# Changing a minibinder against an HTH gntR-type domain-containing protein

Target sequence: MENALLCDDIYKILEDEIVSLKIRPGETLSENSLCKRFSVSRTPVRSVLQRLQQNRFVQIIPHKETIVTPIDLDIASQLIYQRVAVETMILRDFVKTCTPTDVARVRYAMQLLEEAAADVAEPEHFDINNFLSKDLEMHKIWFRATNKMFLWETLIRPQPDYSRFIRLDIMGAKNVPDVLSDHERMIEIIDSKDVDAIEGIMTHHLFGGVRRLGGQLFSEEYRDFFLQKNL

Starting binder: MDLDIDVTSPEAYRELERFIDEFLPGLSEQQYFLFVARLVQNPILRALPLELLRKRESRSPEERAAISRAFRAYVDELEREQR

Co-folded model of the target and the binder:
């Protein structure tokens, strides 16, 4: 039986749609609609929904529907902290060991990121997925160059709180100039081998999303996006 | 600071805004993230930035007191974390 392969495909499709905010926090997922969409019986759909719940993308409400979870910014902040800690160490090691070829790869990645940003002034032509991909590819260079690709994969694995928050941050096209400025600063640090500046720029860059989003976080559009907590 | 503020008063409203402006520059990037996250994710505190921007003079005395109490508790928590 090929149900495991089919389940993996359905899971990945739904995970991607949740992470990209194509399926939004608070949206309901109907078993009947998913069965129709994917042309499958209820068993693989239920298996996929259970796996999504295990990874905290959804909450299954017995005898009703499945709801996409809200973003928990407290969890996102801890995952950002983890990324700052790890990536600071990685970039410090990279600066100490990088070759001219490594630096050329970083500069080329910066060029691709700038090209991905070229349409930001025309939002209907701005490809958010492409920009995010080029952003992540630049960071990936120093993990690869220091033989830490397992750490990279762990940090960037799709996760309901951090992955969706990164998406929100980039969806604000006006945030792109700040993101580009941070990456230019990283290149300056690499060129000058200023290892003492690395933690500062990583912290500023990776924790910067709430500053860049600003008042949008409080808009009616995003009211139901975030987990509501009482004091 | 006394955060039992009548947010319908223009003067008290501006003093709250000044407190926020003076306090926020002293936060680290991580502290700032957590400050904003707490405002976004608390049903009472989420209203605070909108109140400051829109002058919500029609709020009941009970609602205003709840906002002031929640904000005071949050500021106290942040001050303990800065130590």
């Amino acid at each position: 039986m090929e149900n495991a392969l089919l389940c993996d495909d359905i899971y990945k499709i739904l995970e991607d749609e949740i992470v990209s905010l194509k399926i939004r926090p608070g949206e309901t997922l109907s078993e009947n609609s998913l069965c129709k969409r994917f042309s499958v019986s209820r068993t693989p759909v239920r298996s996929v929904l259970q796996r999504l719940q295990q990874n905290r993308f959804v909450q299954i409400i017995p005898h009703k529907e499945t709801i996409v979870t809200p973003i928990d910014l407290d969890i996102a902040s801890q995952l950002i902290y983890q990324r700052v800690a790890v990536e600071t160490m990685i970039l410090r090691d990279f600066v100490k060991t990088c070759t001219p070829t490594d630096v050329a790869r970083v500069r080329y990645a910066m060029q691709l990121l700038e090209e991905a940003a070229a349409d930001v002034a025309e939002p209907e032509h701005f490809d958010i997925n492409n920009f995010l991909s080029k952003d992540l590819e630049m960071h990936k260079i120093w993990f690869r160059a220091t033989n830490k690709m397992f750490l990279w994969e762990t940090l960037i694995r799709p996760q309901p709180d951090y992955s969706r928050f990164i998406r929100l941050d980039i969806m604000g096209a006006k945030n792109v100039p700040d993101v580009l400025s941070d990456h230019e600063r990283m290149i300056e640090i690499i060129d000058s081998k200023d290892v003492d500046a690395i933690e500062g720029i990583m912290t500023h860059h990776l924790f910067g999303g709430v500053r860049r989003l600003g008042g949008q976080l409080f808009s009616e559009e995003y009211r139901d996006f975030f987990l509501q907590k009482n004091l | 600071m006394d955060l039992d503020i009548d947010v319908t008063s223009p003067e008290a409203y501006r003093e709250l805004e000044r407190f926020i402006d003076e306090f926020l520059p002293g936060l680290s990037e991580q502290q700032y993230f957590l400050f904003v996250a707490r405002l976004v994710q608390n049903p009472i505190l989420r209203a605070l930035p909108l109140e400051l921007l829109r002058k919500r003079e029609s709020r009941s005395p009970e609602e205003r007191a709840a906002i002031s109490r929640a904000f005071r508790a949050y500021v106290d928590e942040l001050e303990r974390e800065q130590r």

All structures and effects on binding here are computed predictions, not measurements.

## 1. V36L+Q41E

Binder V36 rests against target V210 and F218, while binder Q41 hydrogen-bonds to the target backbone at L73 and K229. What happens with V36L+Q41E?

Prediction: The mutant comes out far behind the starting design, with no reliable placement on the target. Crowding by leucine or the new charge could be responsible, but the two cannot be separated.

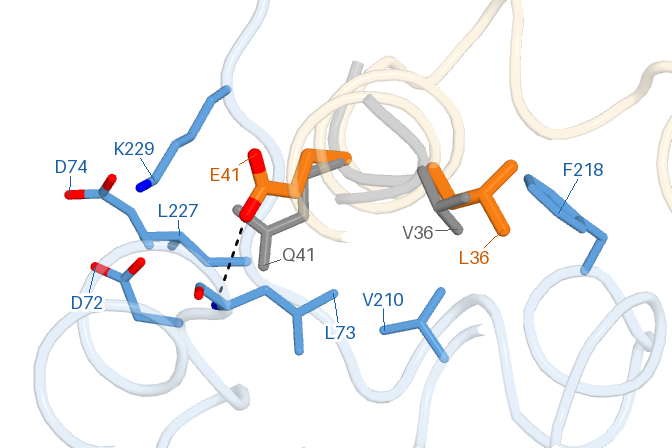
V36L+Q41E, with old side chains gray, new ones orange, and target residues, including L73, V210, F218 and K229, blue. Dashes in these pictures mark polar contacts in a single prediction; a bond that most other predictions lack is treated as absent in the text.

## 2. F33N

Binder F33 sits among target L73, S77, I80, F165, F207 and V210. How does a small polar side chain fare here in F33N?

Prediction: It comes out behind the start. Asparagine hydrogen-bonds to S77 and still meets F207 and V210, but loses the others. The new bond probably cannot repay the loss of a ring filling a hydrophobic pocket.

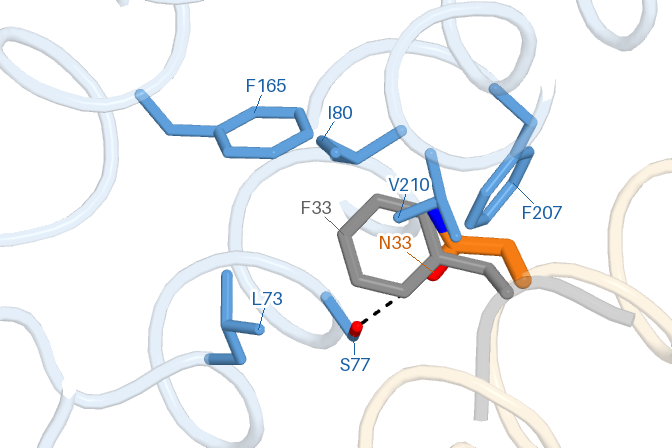
F33N among target L73, S77, I80, F165, F207 and V210.

## 3. L39Y

Binder L39 leans on target F218. What does L39Y do by offering that ring an aromatic partner?

Prediction: The start stays ahead. Tyrosine also touches F218, but binder V40 loses contact with target L73, so the extra bulk may disturb the fit nearby.

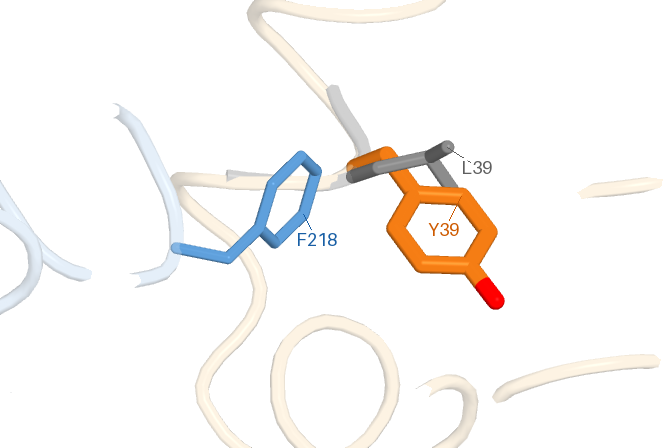
L39Y beside target F218.

## 4. E29T

Binder E29 touches target T203, hydrogen-bonds to H204 and forms a salt bridge with R211. What follows when E29T shortens the side chain and removes its charge?

Prediction: The mutant comes out ahead and becomes the running best. Threonine lies against target H204 and F207, and binder Q41 gains a hydrogen bond to target D72. The salt bridge appears dispensable, and the helix may settle a little differently.

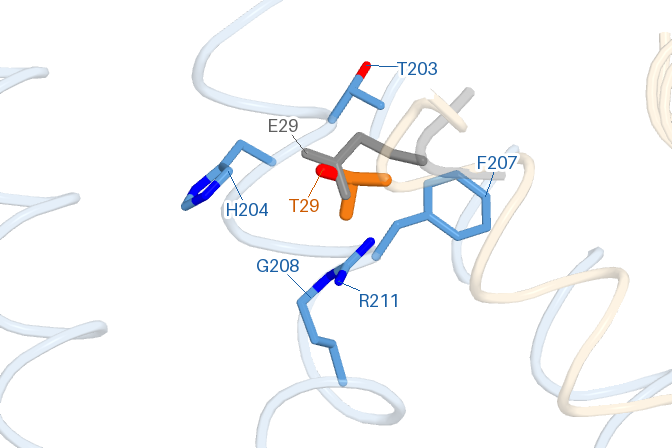
E29T near target T203, H204, F207 and R211.

## 5. R46Y+Q82N

In the running best, binder R46 touches target F218, and binder Q82 hydrogen-bonds to target S77 beside Y81. Where does R46Y+Q82N land?

Prediction: Ahead, so both changes join E29T in the running best. Y46 meets F218, N82 keeps the bonds to S77, and binder V36 and T8 pick up target contacts. Tyrosine may suit F218 better than charged arginine does, though neither change can be credited alone.

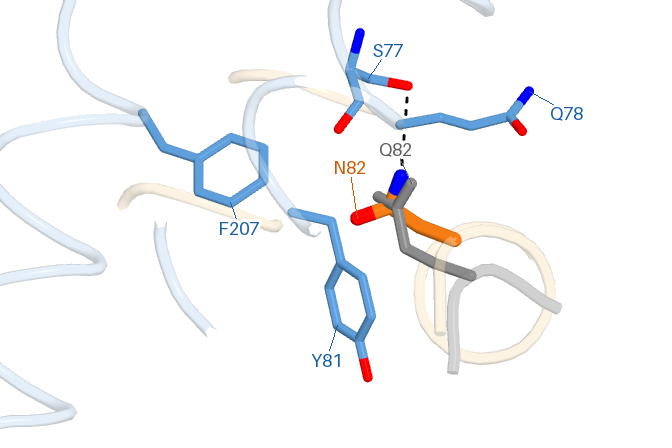
Q82N near target S77, Q78 and Y81.

## 6. Q30E

Binder Q30 lies against target F207. Does the negative charge of Q30E matter?

Prediction: The mutant comes out level with the running best and is not kept. Glutamate preserves the F207 contact, probably because its shape resembles glutamine's.

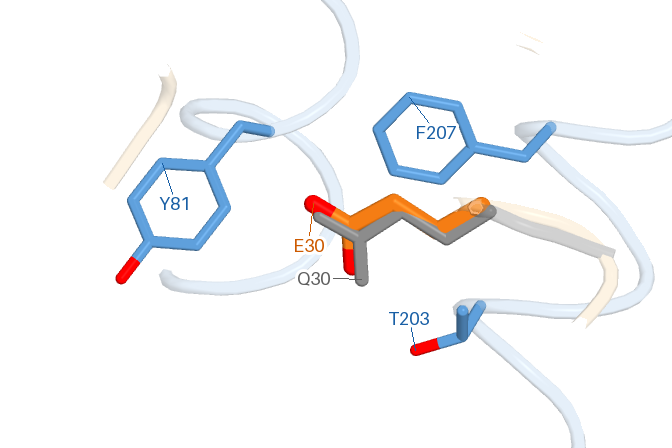
Q30E near target Y81, T203 and F207.

## 7. R14E+Q30E

Binder R14, in the first helix, has no lasting target contact, while binder Q30 touches target F207. What comes of making both acidic with R14E+Q30E?

Prediction: About even, and the running best stands. E30 keeps F207 and E14 finds no steady partner, which may explain why the charge reversal is tolerated.

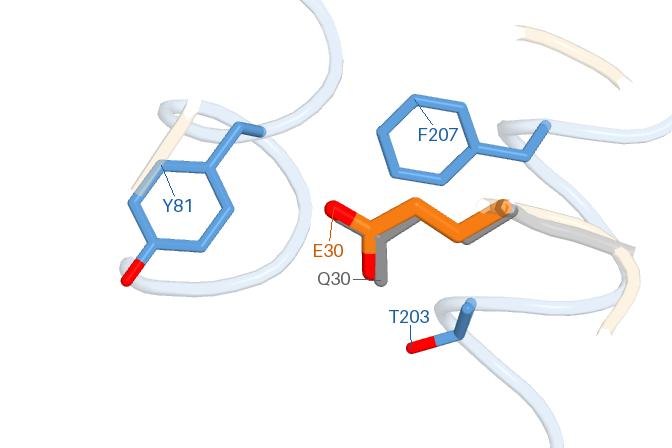
Q30E with target Y81, T203 and F207.

## 8. T29E+Q30E

Binder T29 touches target H204 and shares target F207 with binder Q30. How does T29E+Q30E compare, with the original glutamate back at 29?

Prediction: It roughly ties and is set aside. E29 gives up F207 and recovers the salt bridge to target R211. Threonine's earlier advantage may therefore depend on the surrounding sequence.

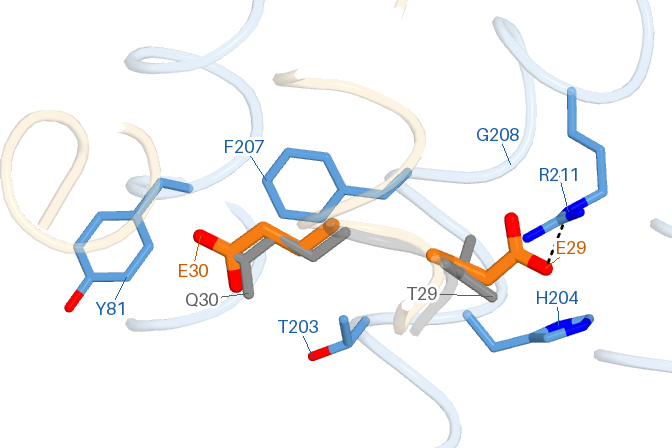
T29E+Q30E near target H204, F207 and R211.

## 9. Y46I

Binder Y46, in the third helix, rests on target F218. What if Y46I trades its ring for a branched hydrophobic side chain?

Prediction: This mutant falls behind. Isoleucine still reaches F218, but binder V36 no longer does, and binder T8 loses target S219 and E220 while bonding to R223. A broad ring may seat this region better than hydrophobicity alone can.

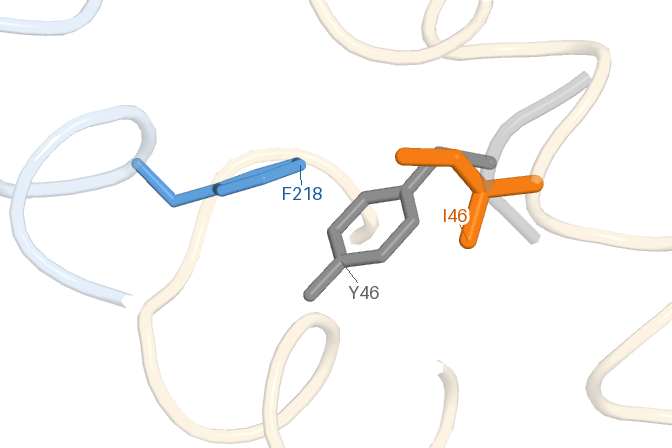
Y46I beside target F218.

## 10. N42S+K55R

Binder N42, in a loop, only grazes target K229 and L231, and binder K55 has no regular target partner. What is the effect of N42S+K55R?

Prediction: Neither ahead nor behind, so the running best is unchanged. Serine brushes target Q228 and L231, and arginine makes no lasting contact. Both changes seem too peripheral to matter much.

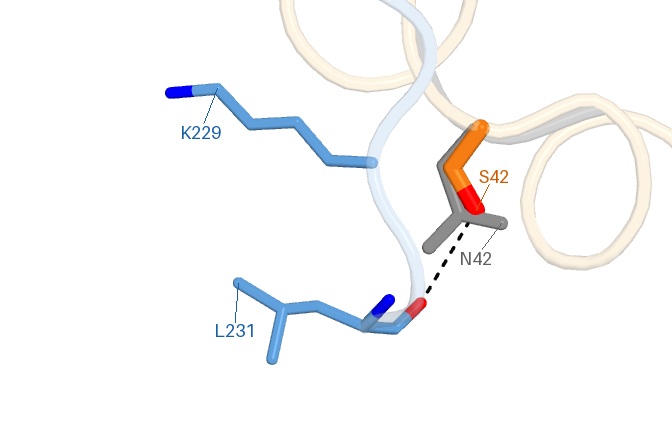
N42S near target K229 and L231.

## 11. Y32N+N42D

Binder Y32 lies across target V210 and R211, while binder N42 skims target K229 and L231. How does Y32N+N42D fare?

Prediction: It comes out behind. D42 gains a hydrogen bond to target N230, but N32 scarcely reaches the tyrosine's partners. Losing the ring's coverage is a plausible cause, although the aspartate could contribute.

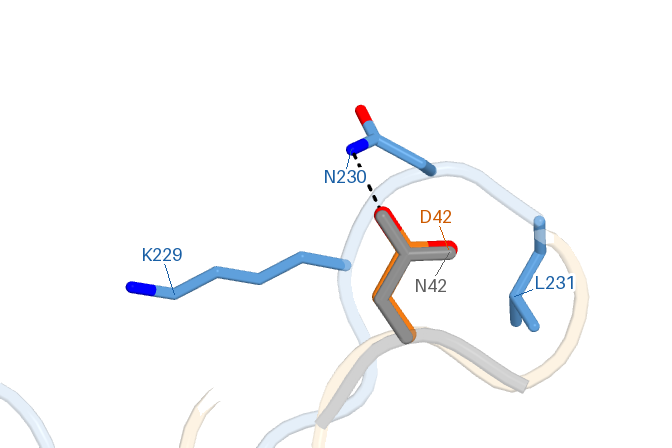
N42D near target K229, N230 and L231.

## 12. Y13G+L39D

Binder Y13 covers target G214, G215 and F218, and binder L39 also meets F218. What does Y13G+L39D do?

Prediction: The mutant lands far behind, and no dependable bound arrangement emerges. Removing a ring and placing a charge beside F218 could each spoil this hydrophobic patch. Glycine may also destabilize the binder's first helix.

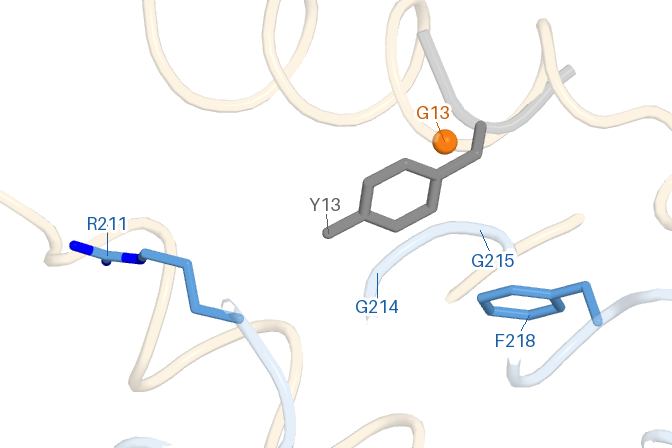
Y13G laid onto the earlier design's pose, near target G214, G215 and F218.

## 13. T29E+Q41D

Binder T29 touches target H204 and F207. Binder Q41 hydrogen-bonds to target D72, L73 and K229 and touches L227. Which way does T29E+Q41D go?

Prediction: Behind. E29 regains its salt bridge to target R211, but D41 retains only K229, bonded backbone to backbone. Since mutant 8 tolerates T29E, suspicion falls on aspartate, which is shorter than glutamine and may be repelled by D72.

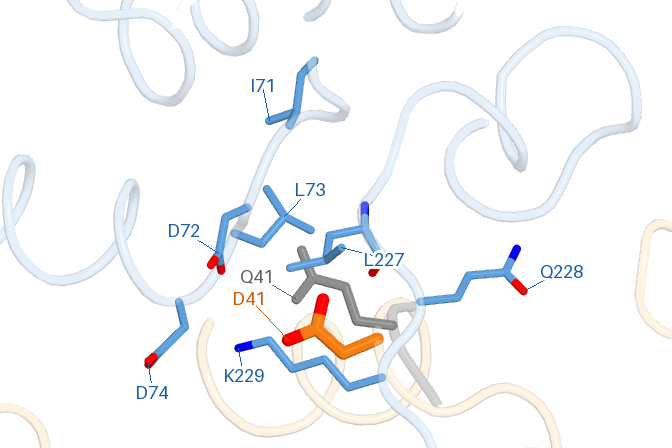
Q41D near target D72, L73, L227 and K229.

## 14. P43K

Binder P43 opens the third helix and touches target Q228. What does a long, positive side chain bring in P43K?

Prediction: The result is level, and proline stays. Lysine keeps Q228 and forms a salt bridge with target D224, but also approaches the target's positive R223. Attraction and repulsion may cancel.

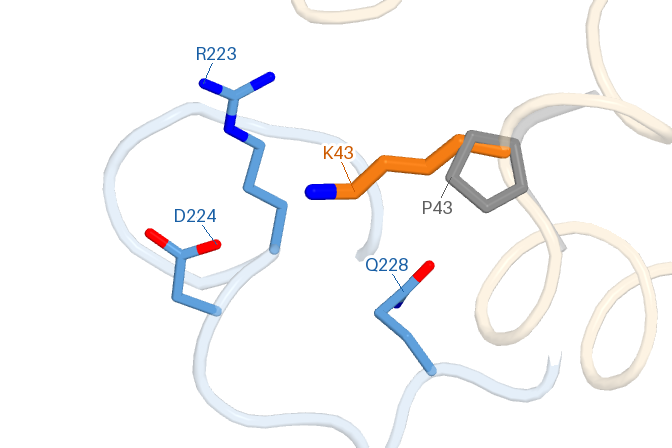
P43K near target R223, D224 and Q228.

## 15. T8R+Q41A

Binder T8, in a loop, touches target S219, E220 and R223, while binder Q41 engages target D72, L73, L227 and K229. What should we expect from T8R+Q41A?

Prediction: The mutant trails the running best. R8 pairs with target D224 but sits near the like charge of R223, and A41 keeps only the backbone bond to K229. Losing glutamine's contacts is a likely cost, though this pair does not isolate it.

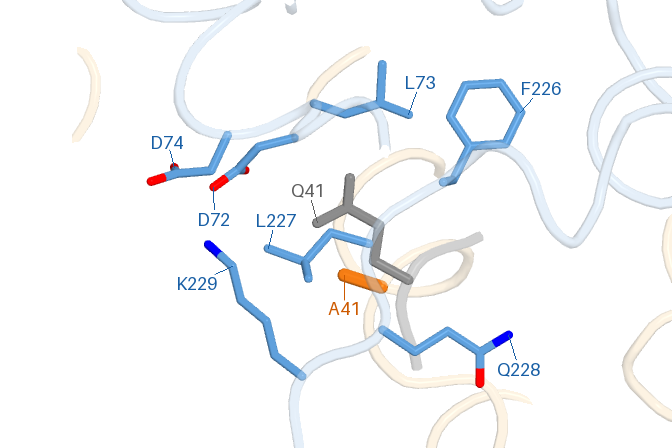
Q41A near target D72, L73, L227 and K229.

## 16. T8S

Binder T8 meets target S219, E220 and R223. Does it matter if T8S removes a methyl group?

Prediction: The two come out about even, and threonine is retained. Serine touches only S219, suggesting that the other contacts add little.

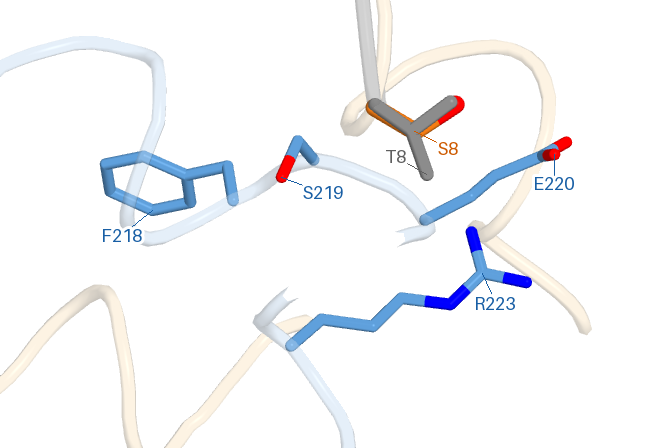
T8S near target S219, E220 and R223.

## What the target wants from a binder

The best design overall is E29T+R46Y+Q82N, which comes out far ahead of the start in the prediction.

Final binder: MDLDIDVTSPEAYRELERFIDEFLPGLSTQQYFLFVARLVQNPILYALPLELLRKRESRSPEERAAISRAFRAYVDELERENR

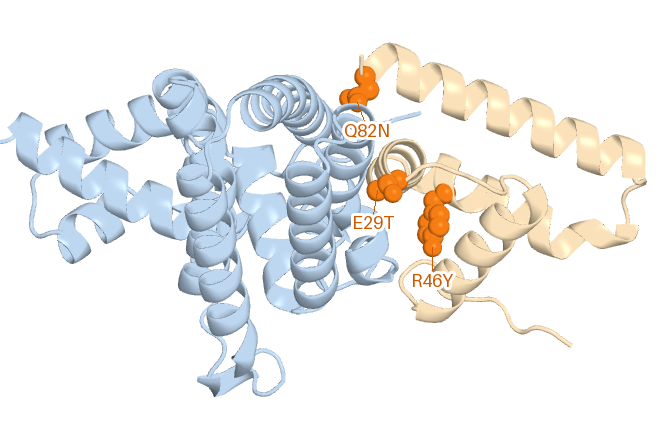
The final complex, with the target pale blue, the binder pale orange and the side chains of E29T+R46Y+Q82N as orange spheres.

The predictions favor a hydrophobic face on the binder's second helix, with F33 filling the pocket around target I80, F165, F207 and V210. Target F218 is surrounded by binder Y13, V36, L39, V40 and Y46, where leucine is preferred to tyrosine at 39 and tyrosine to isoleucine at 46. Paired changes also suggest keeping rings at binder positions 13 and 32, a compact valine at 36, and glutamine at 41 to reach target D72 and L73.

At the edges, the predictions favor modest polar residues, binder T29 and N82, although threonine's advantage seems to depend on context and N82 is tested only alongside Y46. Binder positions 14, 30, 43 and 55 tolerate the changes tried.

The predictions argue against shrinking core rings, crowding or charging the patch around target F218, and shortening binder Q41. In these mutants, a new hydrogen bond or salt bridge does not make up for lost packing in the core.